# Substitutions in a minibinder for a Nocardioides acyl carrier protein

The surface covered by the binder is a largely helical face of an acyl carrier protein from Nocardioides. It presents a leucine and two phenylalanines, with charged side chains around them. The binder has 81 residues and meets this face mainly with its first two helices.

Target sequence: MTENGRERIERILVQEWSELLPEATVEPSSNIFALGAHSLMIGRIASRCRARHGIDLEFAAFFELPVIRDLARSAAERAAAS

Starting binder: MSVKEKYEILKKLVPGLEKAKSKKVQFKMALAMIDAIKEIHKEDPSLAGELAKLLERVKKKGSEAVKNDPEARKKLEEALN

Co-folded model of the target and the binder:
Amino acid sequence: MTENGRERIERILVQEWSELLPEATVEPSSNIFALGAHSLMIGRIASRCRARHGIDLEFAAFFELPVIRDLARSAAERAAAS
Amino acid sequence: MSVKEKYEILKKLVPGLEKAKSKKVQFKMALAMIDAIKEIHKEDPSLAGELAKLLERVKKKGSEAVKNDPEARKKLEEALN
């Protein structure tokens, strides 16, 4: 259950970041700041995750866990602990 | 992304900075938000008053985060120029 939720969030983050950074190769192991992300992009990603996928991600979490896989794992664990 | 959308995003980021638990994260967020404030101000100078209010909140948390780190404090002050 947690692993399925983690895989879903991971895939969504890769998809959304790939759309905003079309010249980058975005992978689960990617650090978003190494890819060139900035704060307004993060805000847009958080908004899209909520609107498109029903996923609530805190803005600070992107700075705490800038590697996509790590953020996805954390988000899935929070959702499971509700 | 329109300047109005950028401003609305910025307003949502400030509470996130204030809730951040790590001084290292607070510092990184503060620098990134100062850059965003400068960008928005350049695009729409009429927002200067509203941006100044947000900048004071960012500066408060950023300064607290770096008060014991002279190199980070210098970088924060340079960004505020």

All structures here are computed, and every change in binding is a prediction rather than a measurement.

In binder helix 1, I9 lies against target L40, G43 and R44, while E5 forms a salt bridge with R44. Binder K12 and L13 both meet target F59. In helix 2, V25, M29 and A32 gather around target F63. Each variant is compared with the parent sequence, meaning the best design up to that point.

## L13V, M29I and A36L

In the L13V, M29I, A36L variant, the interaction with the target is predicted to be greatly weakened. In the parent, binder L13 rests on target S39 and F59, M29 on A60 and F63, and A36 on L40. The variant has no reliable placement on the target. Valine and isoleucine branch close to the backbone and may fit poorly, while leucine may crowd the space alanine occupied. The three effects cannot be separated.

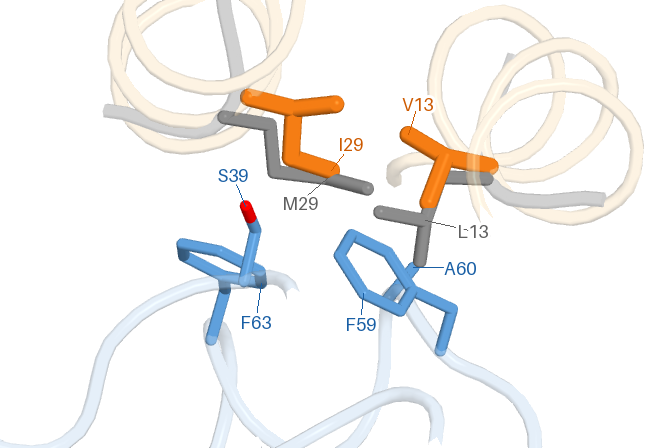
M29I and L13V near target S39, F59, A60 and F63, with old side chains gray, new ones orange and target residues blue. The close-ups each come from a single predicted structure, whose polar contacts are dashed; some don't hold up in repeat predictions, and the text doesn't count them.

## L13M, K19R and E39D

If the binder is given L13M, K19R and E39D, it is expected to bind better. M13 keeps leucine's contacts and also reaches target F63. Binder K19 only grazes target E58, whereas R19 forms a salt bridge with it. Binder residue 39 stays marginal to target L40, and V25 picks up target A60. Either the salt bridge or the added packing could explain the gain. All three substitutions enter the parent sequence.

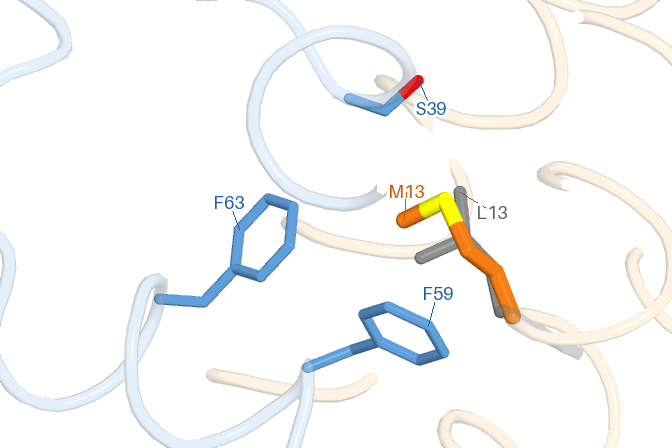
L13M beside target S39, F59 and F63.

## Q26I

Per the model, Q26I probably boosts affinity for the target. Neither side chain at this helix 2 position makes lasting contact with the target, and binder M13 loses its contact with target F63. The contacts do not explain the improvement. Q26I is carried forward.

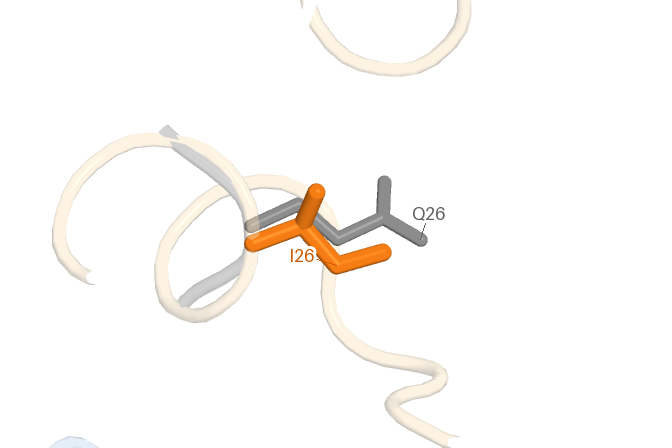
Q26I, with no target residue close enough to be drawn.

## K12Y and A20Q

In the K12Y, A20Q variant, the predicted interaction is much weaker. The parent's K12 lies against target F59, and its loop residue A20 brushes target A60. The variant cannot be positioned with confidence. Lysine offers a flexible hydrocarbon stem to an aromatic ring, a role that rigid tyrosine may fill poorly, although A20Q could also be responsible.

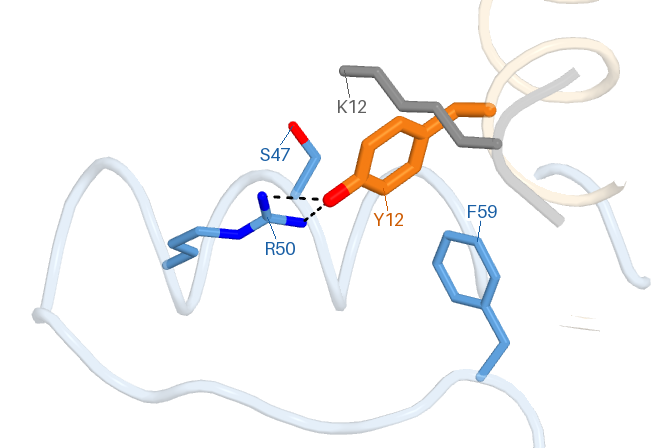
K12Y near target S47, R50 and F59.

## K12L and M13R

Given K12L and M13R, the binder is expected to bind far worse. Both original residues contact target F59, and M13 also meets S39. No dependable arrangement emerges for the variant. Arginine plausibly puts a charge where nonpolar packing is needed, but lysine is lost at the same time.

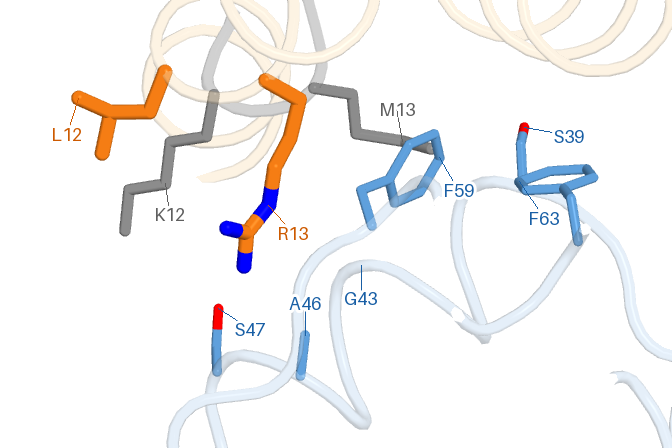
M13R and K12L near target S39, G43, S47, F59 and F63.

## M29K

Per the model, M29K probably lowers affinity sharply. In the current parent, M29 fits against target F59, A60 and F63, and with lysine the complex becomes uncertain. The two side chains are similar in length and flexibility, so the likely problem is the cost of taking a charged group out of water and into a hydrophobic patch.

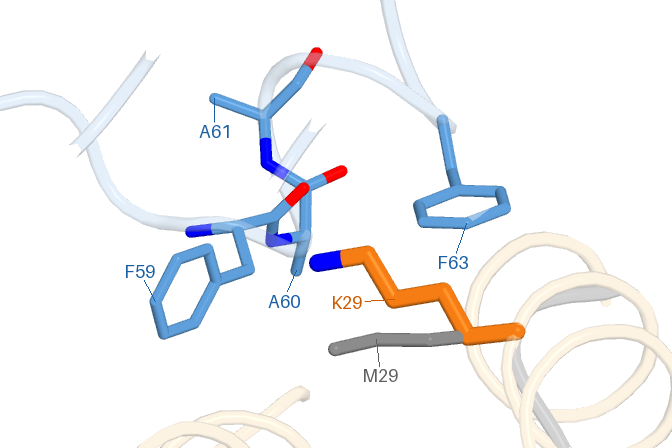
M29K near target F59, A60, A61 and F63, with the variant laid onto the parent's pose.

## K28F

In the K28F variant, the computed interaction is weakened. Lysine at this helix 2 position only skims target F63, and phenylalanine does no more. A nearby aromatic ring evidently does not guarantee packing, though the contacts leave the decline unexplained.

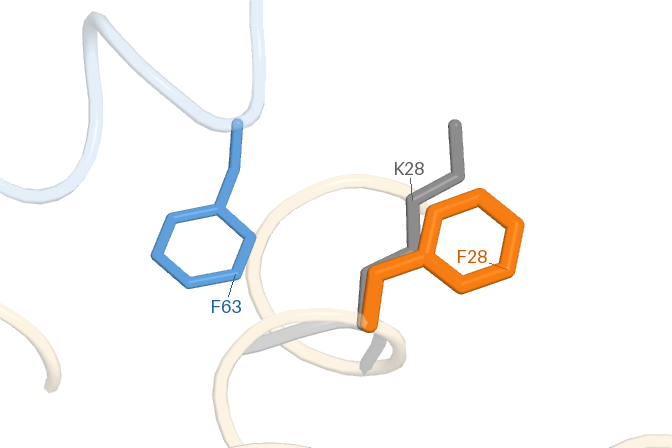
K28F beside target F63.

## M33I

If the binder is given M33I, its predicted binding is about the same. Binder M33 has a faint contact with target S39, and I33 has no persistent contact. Little seems to depend on that touch, and the parent keeps methionine.

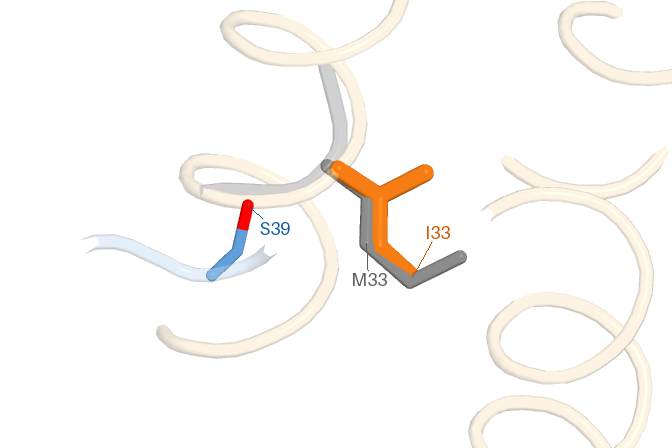
M33I beside target S39.

## M13L and M33I

Per the model, M13L with M33I probably raises affinity. The restored leucine retains target S39 and F59 and adds L40, while I33 just brushes S39. Because M33I alone is neutral in this same parent, the gain likely comes from leucine or from the pairing. This also suggests that the earlier three-residue gain owed more to K19R or E39D than to L13M. Both substitutions join the parent sequence.

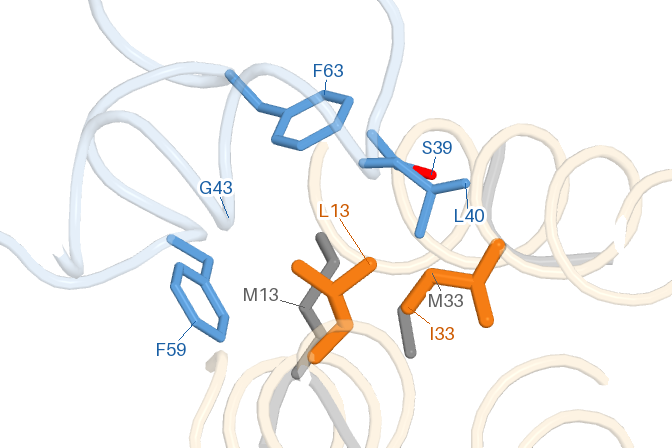
M13L and M33I near target S39, L40, G43, F59 and F63.

## K12N and A20D

In the K12N, A20D variant, the modelled interaction is greatly weakened. N12 loses lysine's contact with target F59, and D20 loses alanine's slight contact with A60. Binder I33 now meets F59, apparently without compensating. Asparagine may be too short and polar to cover the ring, and aspartate may be unwelcome near this acidic part of the target.

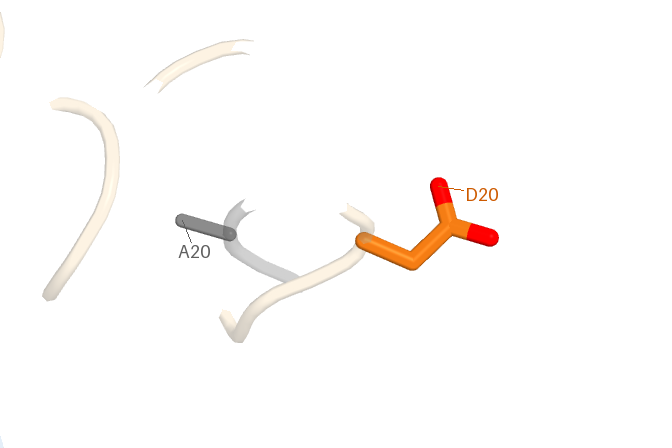
A20D, with the parent laid onto the variant's pose and no target residue close enough to be drawn.

## M29D

With M29D, the binder is predicted to bind far worse. Methionine's packing against target F59, A60 and F63 gives way to an uncertain complex. Aspartate is both short and charged. Since lysine also fares badly here, the patch appears to disfavor charge of either sign.

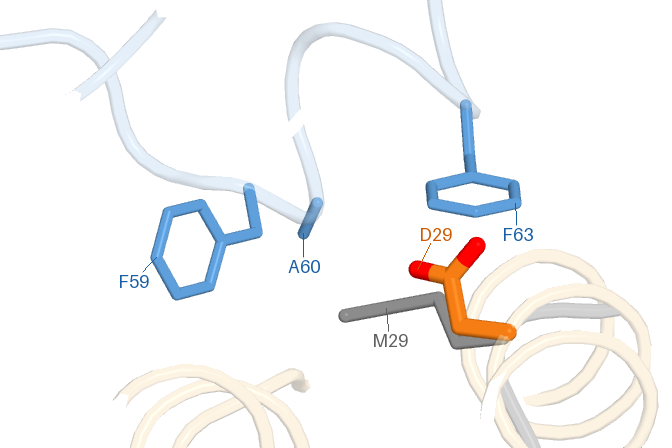
M29D near target F59, A60 and F63, with the variant laid onto the parent's pose.

## L13I and M29L

Per the model, L13I with M29L probably causes a large drop in affinity. The parent's L13 contacts target S39, L40 and F59, and M29 contacts F59, A60 and F63. The variant finds no convincing binding position. Both replacements are hydrophobic, so shape appears to matter at one or both sites.

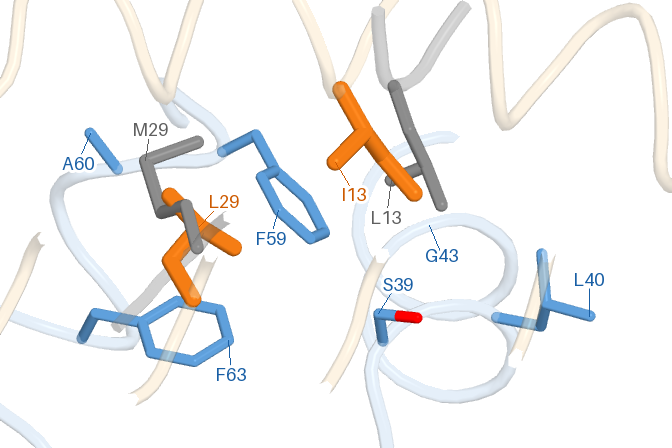
L13I and M29L near target S39, L40, G43, F59, A60 and F63.

## I9W

In the I9W variant, the interaction is predicted to be severely weakened. Binder I9 nestles against target L40, G43 and R44, whereas the tryptophan variant cannot be placed reliably. Having no side chain, G43 leaves a shallow hollow on its helix. Isoleucine seems to fit it, and the large indole ring probably does not.

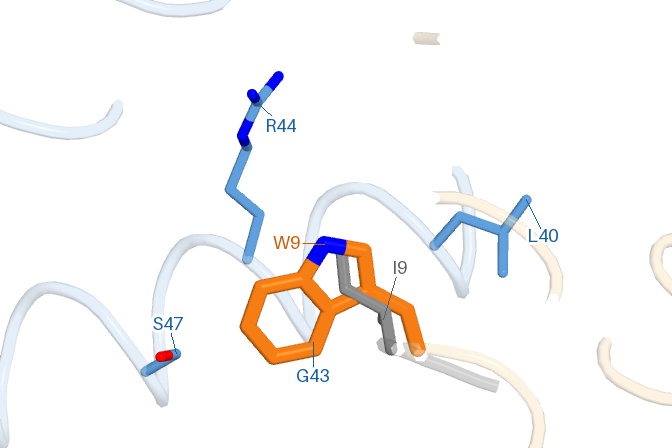
I9W near target L40, G43, R44 and S47.

## V25I

If the binder is given V25I, it is expected to bind much as before. In this parent, V25 contacts target A60 and E64. Isoleucine keeps both and extends to F63. There seems to be room for the extra carbon, but the added contact brings no clear benefit, and valine stays.

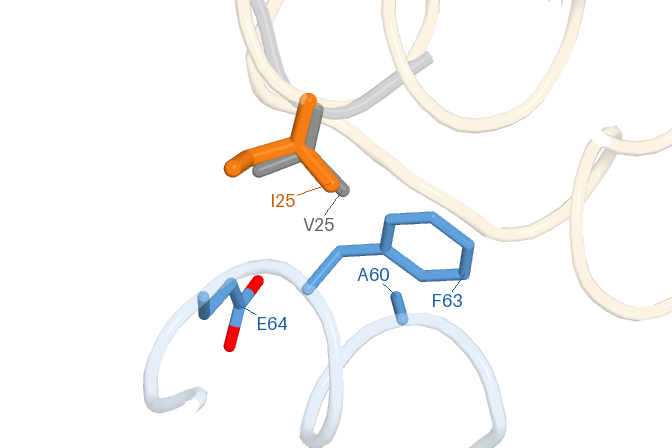
V25I beside target A60, F63 and E64.

## R19Y and V25A

Per the model, R19Y with V25A probably lowers affinity a great deal. Y19 lies against target E58 but cannot form arginine's salt bridge. A25 keeps target E64 and loses A60. Elsewhere, binder K12 leaves target F59, I33 meets it, and K21 gains a backbone hydrogen bond to E64. The lost charge pair and the reduced packing may both contribute.

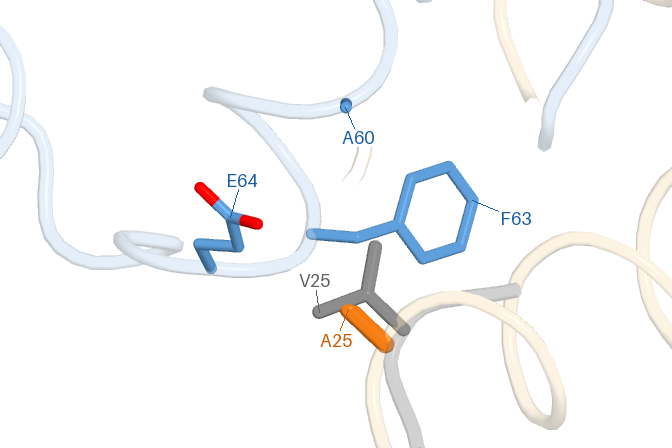
V25A beside target A60, F63 and E64.

## I9Y and G16Y

In the I9Y, G16Y variant, the predicted interaction is far weaker. The parent's I9 covers target L40, G43 and R44, and G16 is barely within reach of F59. With two tyrosines, no trustworthy complex is obtained. Crowding at position 9 would agree with the tryptophan result, but a ring in place of glycine could also obstruct the fit.

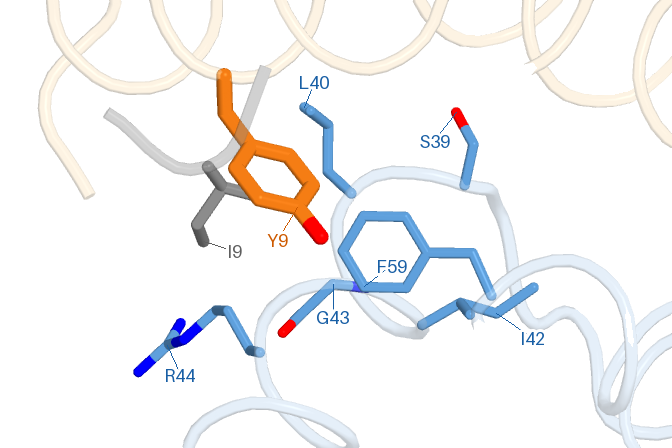
I9Y near target S39, L40, G43, R44 and F59.

## K12M, K28M and I33M

Given K12M, K28M and I33M, the binder is expected to bind far worse. M12 loses lysine's contact with target F59. Meanwhile M28 settles against target F63, M33 meets F59, and binder L13 gains G43, so added contacts need not mean a better design. Even similarly shaped methionine does not hold the K12 contact here, hinting that lysine's charge matters, although the substitutions are not separated.

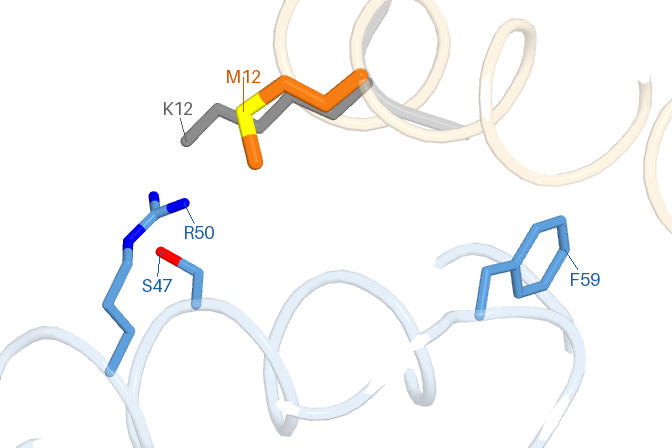
K12M near target S47, R50 and F59.

## The resulting design

The best design overall is the parent established by M13L and M33I. It differs from the start by K19R, Q26I, M33I and E39D. It is predicted to bind far better than the starting binder, and its interface is modelled with confidence.

Final binder: MSVKEKYEILKKLVPGLERAKSKKVIFKMALAIIDAIKDIHKEDPSLAGELAKLLERVKKKGSEAVKNDPEARKKLEEALN

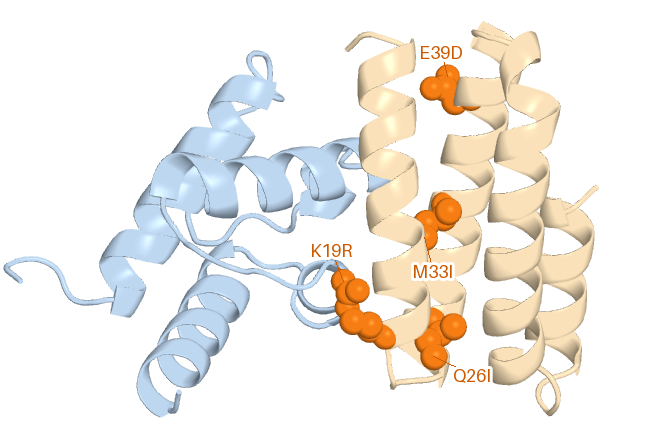
The whole final complex, with the target pale blue, the binder pale orange and side chains that differ from the start as orange spheres.

## What this target wants from a binder

The predictions favor a closely fitted nonpolar center. Binder I9 lies over target L40, G43 and R44, L13 spans S39, L40 and F59, and M29 covers F59, A60 and F63. Methionine is also tolerated at position 13, and either valine or isoleucine serves at position 25, against target A60 and E64. The design keeps small alanines at 32, which has a backbone hydrogen bond to target S39, and at 36, against L40.

Around this center, the favored design pairs binder E5 with target R44 and binder R19 with target E58. It also keeps K12 against target F59. Every variant replacing that lysine fares much worse, though always alongside other substitutions. Isoleucine is favored at position 26 for reasons the contacts do not reveal.

The predictions argue most directly against charge at position 29, tryptophan at 9 and phenylalanine at 28. Combined substitutions also counsel caution with tyrosine at 9, with valine, isoleucine or arginine at 13, and with branched side chains at 29.